# Mutating a minibinder against EACC1

The target is effector-associated constant component EACC1, from Streptomyces.

Target sequence: MDVKLFIEKESGEDSRDVIELADDLKAELGHSCEGEIDLLFEEAQPGTAPGKGPMAMAGALLVRLGESEGPVGLLRSLFSWLARTDRAVEISVNGVEMKLTRSTPEQQERIVQAVLERIAAGS

Starting binder sequence: DIEMEVEKENGSYFFEFTLENGSKVDIFFGDDGEIVAIIWDKELDEDLVKELEDLAEEYIKENQ

Predicted starting complex, target first:
């Protein structure tokens, strides 16, 4: 199961600030995920504001979960990171898109159930 | 037509919109009125998702 994560850039930040956050998120997720975690890269395109040569997409990660590994551990680590950094992250997995911010434990439980139901329906 | 289901718990709101094609948009609001989570299918028009966010925000304002 491939999970794409995109950290939302805040006003006044440059791409380096967001890339550093992505490295921090990668480290956080690496504690709970058994799969590979890589920075996502995009090709430079003419007219693209952050564009020059191949470079990491600003704040973008790819998480490759094992076939039997569900997203719950990933989400729990992500919720912890969001609470610590007060950021927003967009997530793409199995045709489901999400935007998540800091949440309470009660909200996290509801969000996890909604995600699992959507992913199970899509399988 | 778009169907809307709403739940309120401890000042927090959960919305589930079901579109004519069966696709769903889930929107979670915290007790401060800020969006905590949005969940939608990749194929949906982002402008439509934004319109549903605005509808949910209006609902909360009218029911506070």
């Amino acid at each position: 199961m491939d999970v794409k994560l995109f950290i939302e850039k805040e006003s006044g930040e440059d791409s380096r600030d967001v890339i550093e956050l992505a490295d921090d998120l990668k480290a956080e997720l690496g504690h709970s995920c058994e799969g590979e975690i890589d920075l996502l890269f995009e090709e430079a395109q003419p007219g693209t504001a952050p564009g020059k040569g191949p470079m990491a997409m600003a704040g973008a990660l790819l998480v490759r979960l094992g076939e039997s590994e569900g997203p719950v551990g990933l989400l729990r680590s992500l919720f912890s990171w969001l609470a610590r950094t007060d950021r927003a992250v967009e997530i793409s997995v199995n045709g489901v898109e999400m935007k998540l911010t800091r949440s309470t434990p009660e909200q996290q439980e509801r969000i996890v159930q909604a995600v699992l139901e959507r992913i199970a329906a899509g399988s | 037509d778009i169907e809307m289901e709403v739940e309120k718990e401890n000042g927090s709101y959960f919305f589930e919109f079901t579109l004519e094609n069966g696709s769903k948009v889930d929107i979670f609001f915290g007790d401060d009125g800020e969006i905590v989570a949005i969940i939608w299918d990749k194929e949906l028009d982002e402008d439509l998702v934004k319109e549903l966010e605005d509808l949910a925000e209006e609902y909360i304002k009218e029911n506070q």

All structures and effects on binding described here come from computation, not from measurement.

## E43T

What happens when the binder's loop residue Glu43 becomes threonine?

E43T is computed to be neutral, so the starting design remains the incumbent, the best design so far. Glu43 only grazes the target's Gly95, and Thr43 makes no lasting contact. Elsewhere, the binder's Glu9 loses its salt bridge to target Arg110 and its Ser12 loses a hydrogen bond to target Gln107, which suggests that neither link is essential.

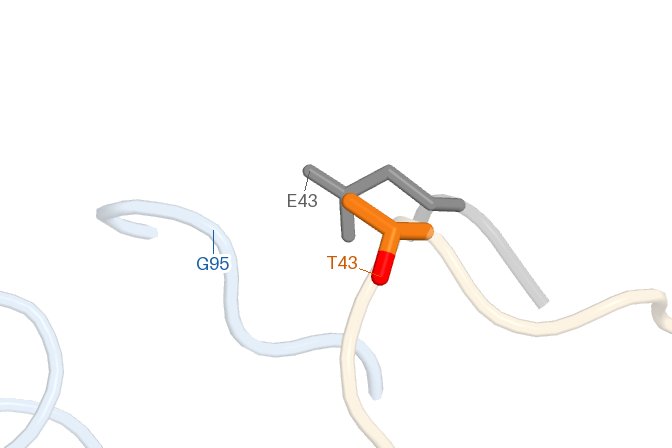
E43T beside Gly95, with the old side chain in gray, the new one in orange and the target in blue. In every panel, a dashed line is a polar contact in that particular model; the discussion ignores those that don't recur across predictions.

## K24R

Does it matter whether lysine or arginine sits at position 24, in the binder's third strand?

K24R makes no appreciable computed difference, and the incumbent stays. Both residues form a hydrogen bond involving backbone with the target's Arg118. Arg24 also rests against that residue, but closeness between positive side chains may offset any benefit.

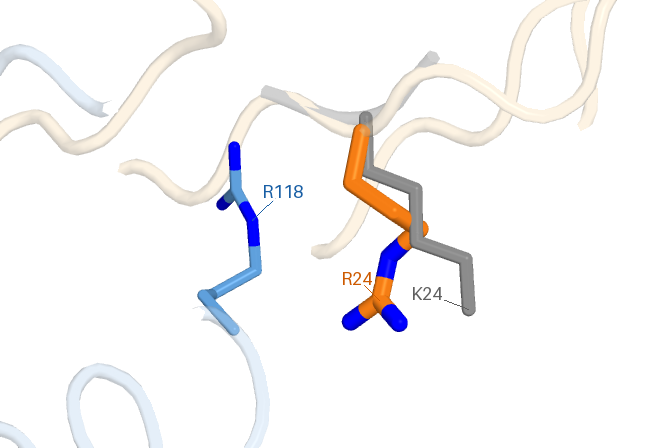
K24R next to the target's Arg118.

## D26S

What follows from replacing Asp26, also in the binder's third strand, with serine?

D26S is computed to be neutral and is not kept. Asp26 forms a salt bridge with the target's Arg118, whereas Ser26 offers it a hydrogen bond. A negative charge seems unnecessary here, perhaps because the binder's Asp41 also pairs with that arginine.

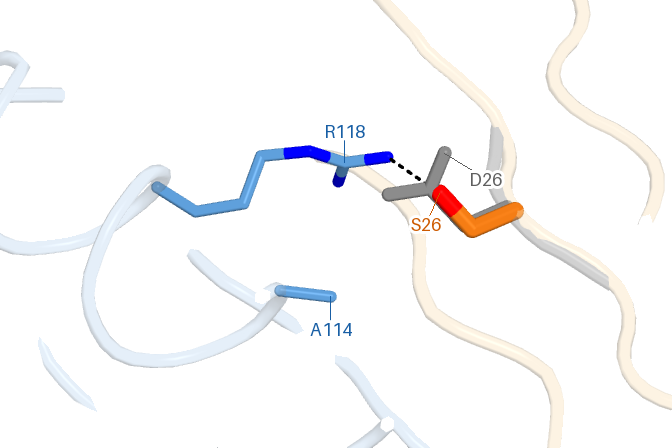
D26S with the target's Ala114 and Arg118.

## K24Q

How does the binder fare with uncharged glutamine in place of Lys24?

The K24Q mutant is predicted to be level with the incumbent, which stands. Gln24 preserves the backbone hydrogen bond to the target's Arg118, so that link evidently needs no positive side chain.

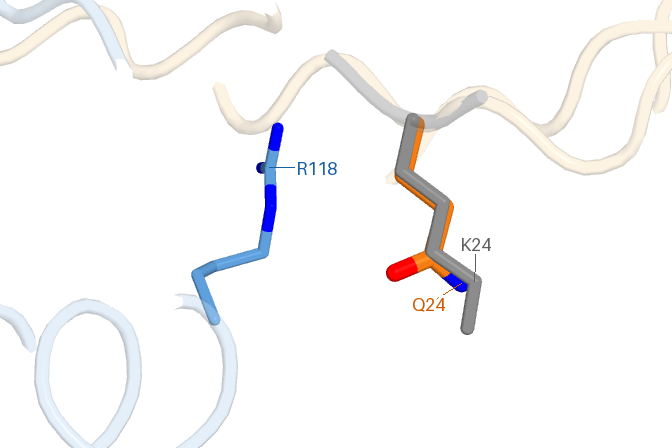
K24Q alongside the target's Arg118.

## G30L, I39A and W40R

What is the combined effect of G30L in a binder loop and I39A and W40R in the fourth strand?

This mutant is computed to be strongly unfavorable and is discarded. Gly30 brushes the target's Gln107, and Leu30 extends that faint contact to Arg102 and Ser103. Ala39 keeps the contacts of Ile39 with target Met98 and Arg118, though with much less hydrocarbon to bury. Arg40 retains the backbone pairing with target Glu97 but loses the tryptophan's packing against Glu97 and Met98.

Thinner nonpolar contact plausibly outweighs a new hydrogen bond from binder Asn10 to target Glu106, although this mutant cannot single out any mutation.

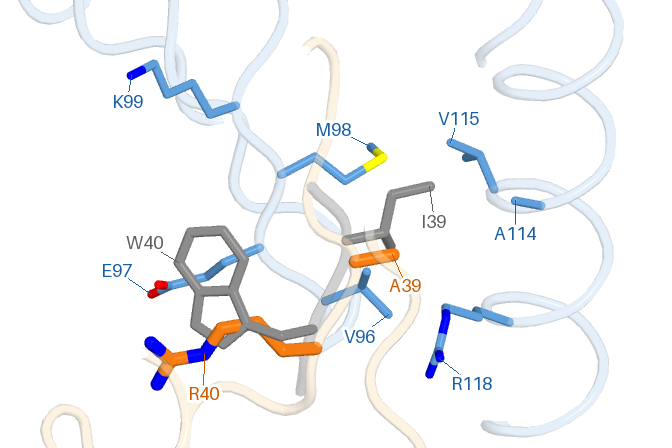
I39A and W40R among target residues including Glu97, Met98, Val115 and Arg118.

## W40R

What does W40R do to the binder on its own?

Alone, it is computed to be neutral, and Trp40 stays. Arg40 holds the backbone pairing with the target's Glu97 and lies against that residue, but leaves Met98. The binder's Phe14 settles against target Gln107, its Glu46 comes near the like-charged target Glu97, and its Val36 loses a hydrogen bond to target Thr101. The preceding setback therefore probably involves G30L or I39A, separately or in combination with the other mutations.

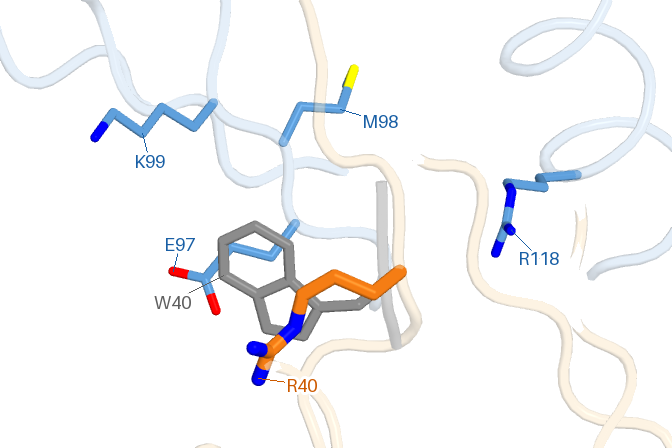
W40R with the target's Glu97, Met98, Lys99 and Arg118.

## V36L, A37Q and I39E

How does the binder respond to V36L, A37Q and I39E, all in its fourth strand?

Together they are computed to be highly unfavorable, and none is kept. In the incumbent, Val36 lies against the target's Ser103 and Gln107, Ala37 against its Ile111, and Ile39 against its Met98 and Arg118. The mutant cannot be placed reliably on the target, so its contacts are unknown. Glutamine may be too large for the alanine's space, and burying glutamate beside methionine is likely to be costly.

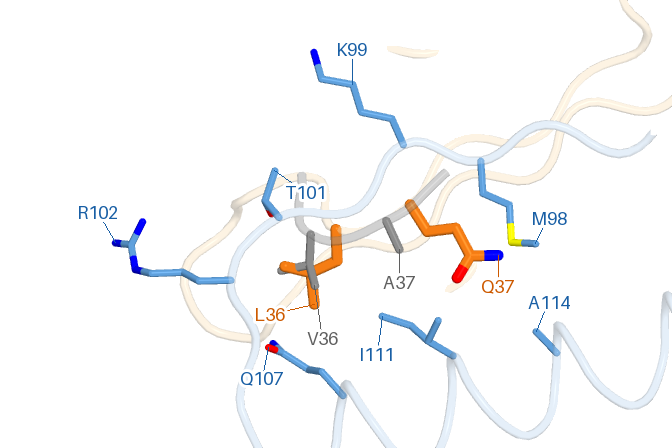
V36L and A37Q with target residues including Thr101, Gln107 and Ile111.

## W40N

What changes when the binder's bulky Trp40 becomes a small, polar asparagine?

W40N is computed to have little effect, leaving the incumbent in place. Asn40 gives up the ring's packing against the target's Glu97 and Met98 while maintaining the backbone pairing with Glu97. Binder Phe14 and Ile39 gain contact with target Gln107 and Ile111, respectively, and binder Val36 again loses a hydrogen bond to target Thr101. With both arginine and asparagine tolerated, position 40 appears to contribute mainly through its backbone.

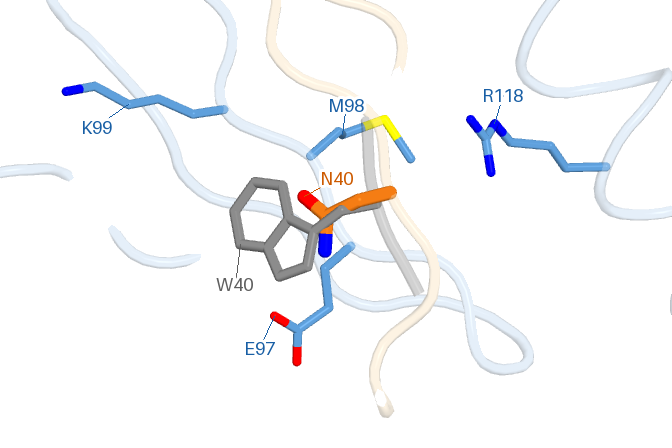
W40N with the target's Glu97, Met98, Lys99 and Arg118.

## E9M, A37R and I39L

Where does E9M in the binder's first strand lead when joined by A37R and I39L in the fourth?

The combination is computed to be very unfavorable and is dropped. In the incumbent, Glu9 pairs with the target's Arg110, while Ala37 and Ile39 meet its Ile111 and Met98. No dependable bound arrangement emerges for the mutant. One suspect is Arg37, which puts a long, charged side chain where a methyl group meets a nonpolar surface, but its effect is not isolated.

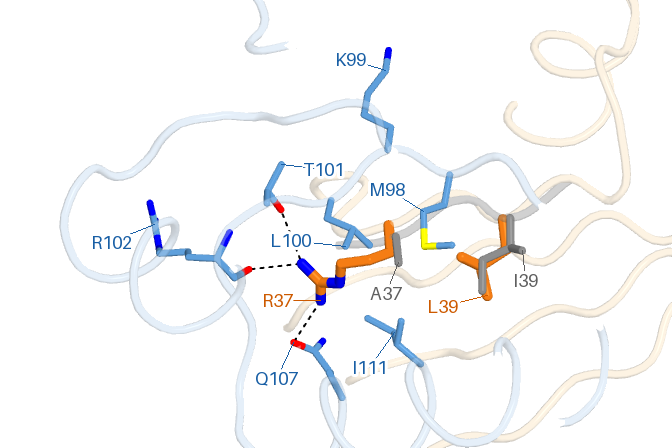
I39L and A37R with target residues including Met98, Leu100 and Ile111.

## K24E

Does reversing the charge at binder position 24 alter the prediction?

K24E is computed to be neutral, and lysine is retained. Glu24 has the same backbone hydrogen bond to the target's Arg118 and forms no salt bridge with it. Positive, uncharged and negative residues all fare alike here, implying that this side chain matters little.

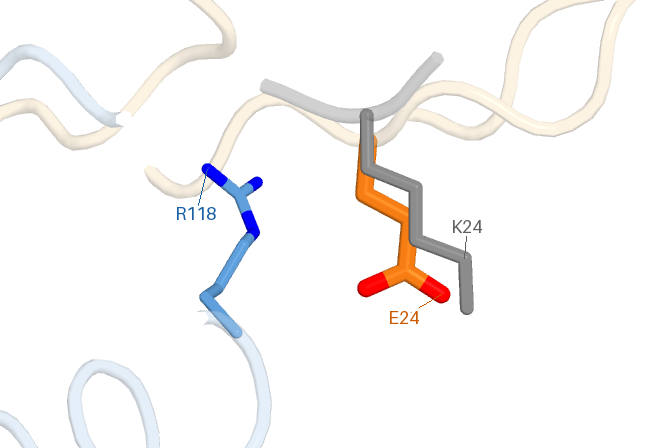
K24E near the target's Arg118.

## F14Y

What comes of adding a hydroxyl to Phe14, in the binder's second strand?

F14Y is computed to be favorable, and this mutant becomes the incumbent. Phe14 only skims the target's Arg110, whereas Tyr14 lies against both Gln107 and Arg110 on the target's helix. Tyrosine probably suits this spot because its ring can cover the stems of those side chains while its hydroxyl is compatible with their polar ends. The gain comes despite binder Val36 losing a hydrogen bond to target Thr101, although their backbone pairing persists.

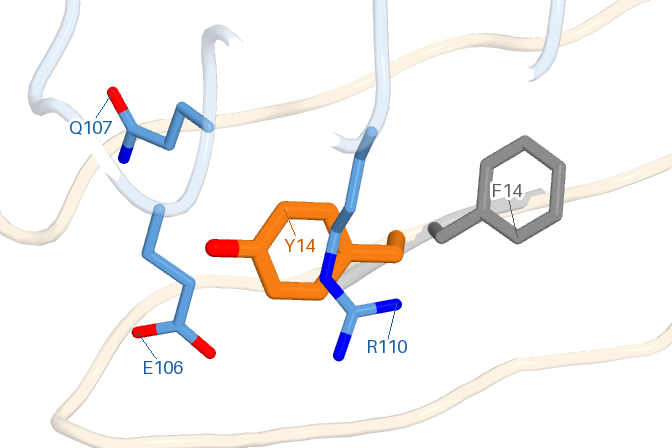
F14Y with the target's Glu106, Gln107 and Arg110.

## V36I

With Tyr14 in place, how does lengthening the binder's Val36 to isoleucine turn out?

V36I brings no clear computed change and is not adopted. Ile36 keeps the backbone pairing with the target's Thr101 and the contact with Gln107, but no longer rests on Ser103. Binder Phe28 gains contact with target Ala114 as binder Tyr14 loses it with target Gln107, so the shifts may cancel.

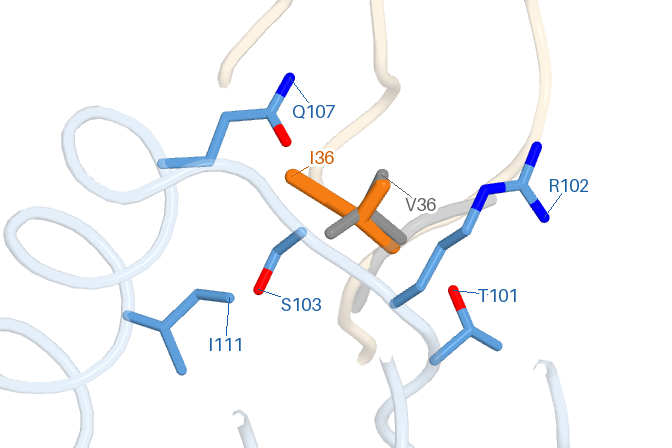
V36I amid target residues including Thr101, Ser103 and Gln107.

## K42S

What if the binder's loop residue Lys42 is shortened to serine?

K42S is computed to be neither favorable nor unfavorable, so the incumbent holds. Both residues pair with the backbone of the target's Gly95 and sit against Gly95 and Glu97. Serine adds a hydrogen bond to that glycine's backbone, which may merely replace a bond to water.

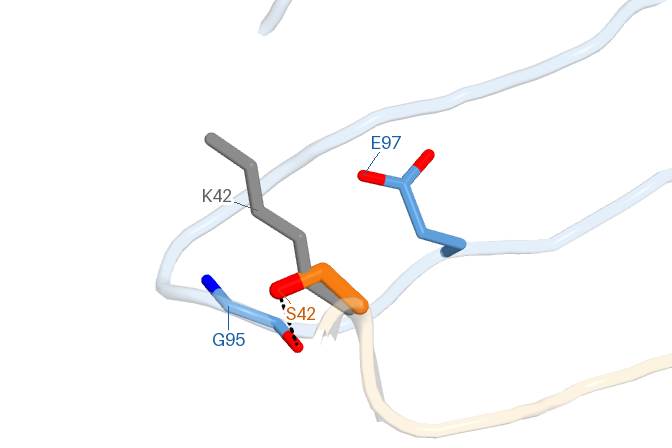
K42S beside the target's Gly95 and Glu97.

## S12N

How does asparagine compare with Ser12 in the binder's second strand?

The S12N mutant is predicted to match the incumbent and is set aside. Asn12 preserves the serine's hydrogen bond to the target's Gln107 and adds some packing there, while binder Tyr14 gains a hydrogen bond to target Glu106. The contacts do not explain why these additions bring no advantage.

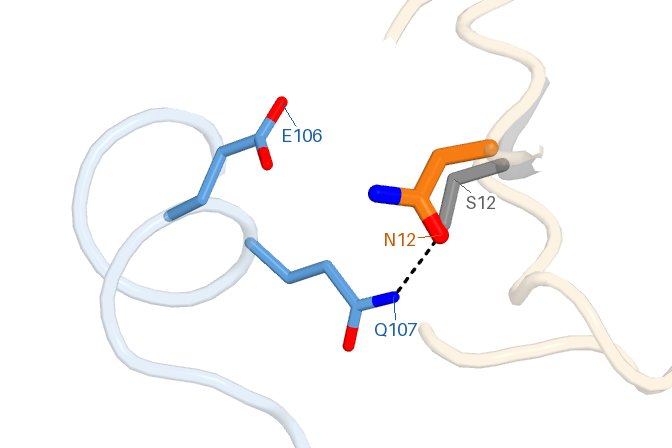
S12N with the target's Glu106 and Gln107.

## E9H

What results from exchanging the binder's Glu9 for histidine?

E9H is computed to be neutral, and glutamate remains. In the incumbent, Glu9 forms a salt bridge with the target's Arg110 but also sits near its negative Glu106. His9 instead forms a hydrogen bond with that glutamate. Giving up an attraction while relieving a repulsion appears to be an even trade.

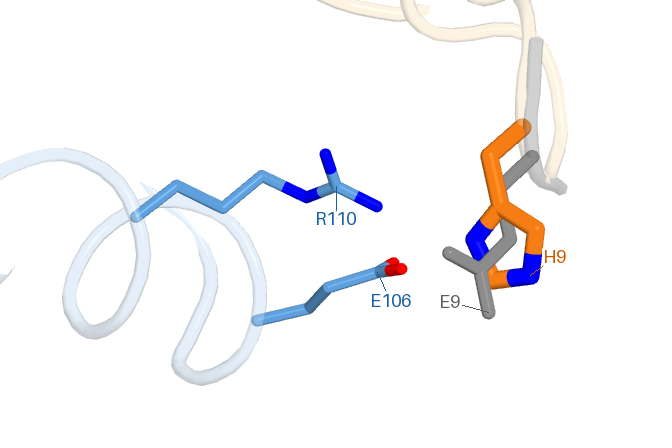
E9H with the target's Glu106 and Arg110.

## S12G, K24R and I39N

What do S12G, K24R and I39N do together, across the binder's second, third and fourth strands?

They are computed to be strongly unfavorable, and the incumbent is unchanged. Gly12 lacks the serine's hydrogen bond to the target's Gln107, and binder Tyr14 also loses its packing there. Arg24 keeps the backbone link to target Arg118. Asn39 still lies against target Met98 and Arg118 but loses the backbone hydrogen bond to the latter.

K24R alone is neutral in the starting design, so suspicion falls on the others. Asparagine brings a polar amide to a largely nonpolar site, and glycine may loosen the second strand.

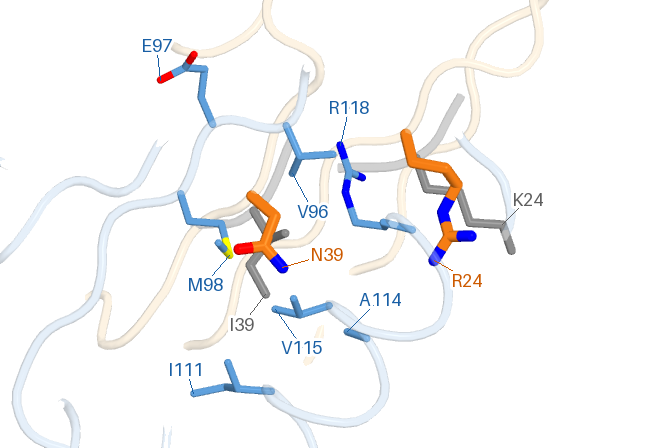
I39N and K24R with target residues including Met98, Ile111, Val115 and Arg118.

## Y14H, I39D and D41V

How does the binder fare with Y14H in its second strand and I39D and D41V in its fourth?

This set is computed to be unfavorable by a wide margin and is not carried forward. In the incumbent, Tyr14 covers the target's Gln107 and Arg110, Ile39 meets its Met98 and Arg118, and Asp41 forms a salt bridge with that same Arg118. The mutant's placement is too uncertain to assign contacts. A smaller ring, a charge beside methionine and a missing salt bridge could each contribute.

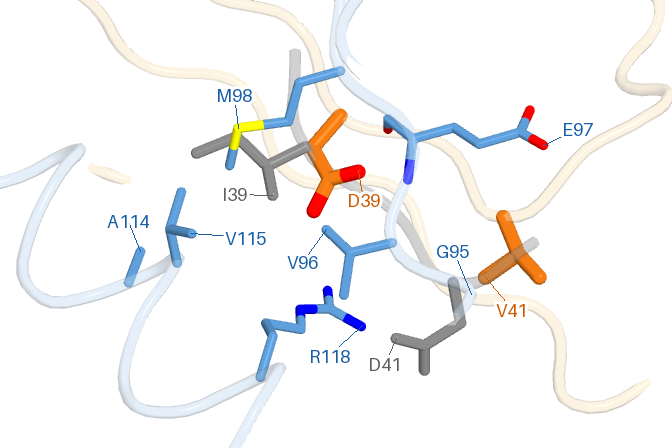
I39D and D41V with target residues including Met98, Val115 and Arg118.

## F28Y, F29M and D32P

What is the effect of F28Y and F29M in the binder's third strand, together with D32P in the following loop?

The mutant is computed to be neutral and does not replace the incumbent. Tyr28 lies against the target's Arg110 and Ile111 just as Phe28 does. Met29 loses only a glancing touch with target Gln107, and neither Asp32 nor Pro32 steadily engages the target. Binder Glu9 gains some packing against target Glu106. The mutations are probably tolerated because the ring at 28 survives and the other positions contribute little to the interface.

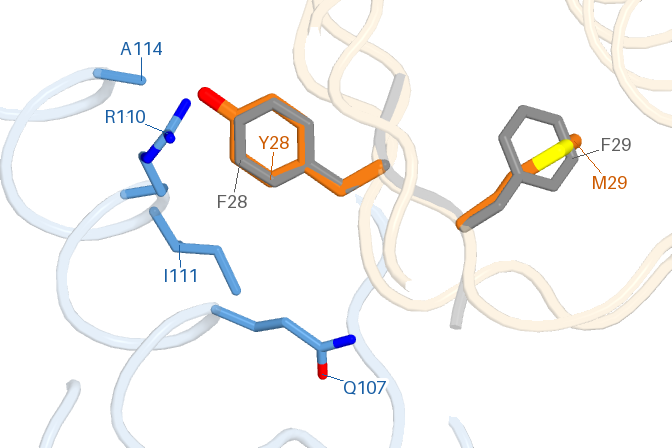
F28Y and F29M with the target's Gln107, Arg110, Ile111 and Ala114.

## D26Y, V36I and I38T

What happens when D26Y in the binder's third strand accompanies V36I and I38T in the fourth?

The combination is computed to be favorable and becomes the incumbent. Tyr26 exchanges the aspartate's salt bridge for packing against the target's Ala114 and Arg118 and a hydrogen bond to its Glu117. Ile36 and Thr38 preserve the backbone pairing with target Thr101 and Lys99, and Ile36 again rests on target Gln107 without Ser103.

Nearby, binder Ile39 gains packing against target Val115, and binder Lys24 against target Arg118. Both lose their backbone hydrogen bonds to Arg118, and binder Ile35 loses its own to target Thr101. Since V36I alone is neutral and Thr38 adds no contact, the tyrosine's broader coverage of the helix is the likeliest explanation, though no mutant isolates it.

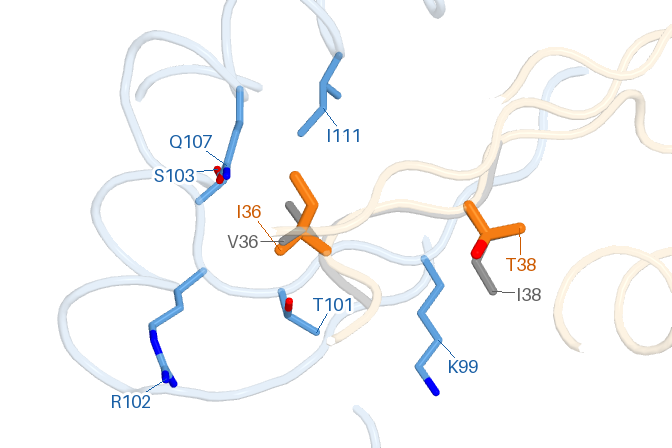
V36I and I38T with target residues including Lys99, Thr101 and Gln107.

## The final design

The best design carries F14Y, D26Y, V36I and I38T. It is computed to be far more favorable than the starting binder, and its interface is predicted with confidence.

Final binder sequence: DIEMEVEKENGSYYFEFTLENGSKVYIFFGDDGEIIATIWDKELDEDLVKELEDLAEEYIKENQ

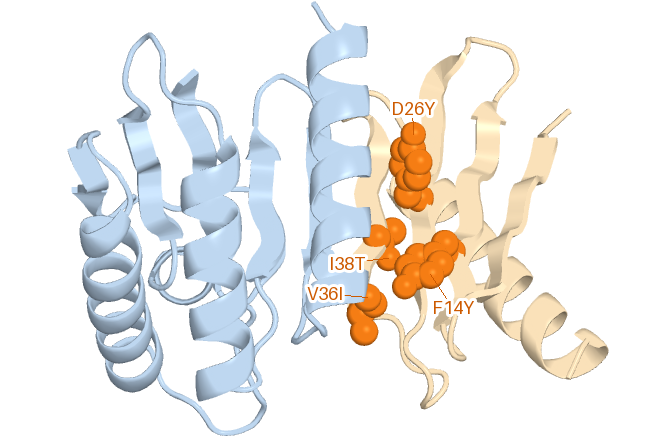
The final complex, with the target in pale blue, the binder in pale orange and side chains that differ from the start as orange spheres.

## What EACC1 wants from a binder

The predictions favor a binder that pairs a strand with the target's strand while laying its sheet against the neighboring helix. Binder positions 36, 38, 40 and 42 make backbone hydrogen bonds with target Thr101, Lys99, Glu97 and Gly95, respectively. Their side chains have some freedom so long as that pairing survives.

Between them, the predictions favor a small alanine at 37, against target Ile111, and a nonpolar isoleucine at 39, against target Met98, Ile111 and Val115. Every strongly unfavorable mutant alters position 39, though always alongside other mutations. The cautious reading is to avoid small, polar or charged residues at 39 and long, polar or charged ones at 37.

Along the helix, the favored design presents aromatic rings: Tyr14 at the target's Arg110, phenylalanine or tyrosine at 28 over its Arg110 and Ile111, and Tyr26 at its Ala114, Glu117 and Arg118. Only the benefit of Tyr14 is shown by a single mutation. The binder's Glu7 and Asp41 supply salt bridges to target Arg110 and Arg118 and are reasonable to keep acidic, although neither is tested alone. Single exchanges among polar residues at binder positions 9, 12, 24, 42 and 43 make little difference to predicted binding.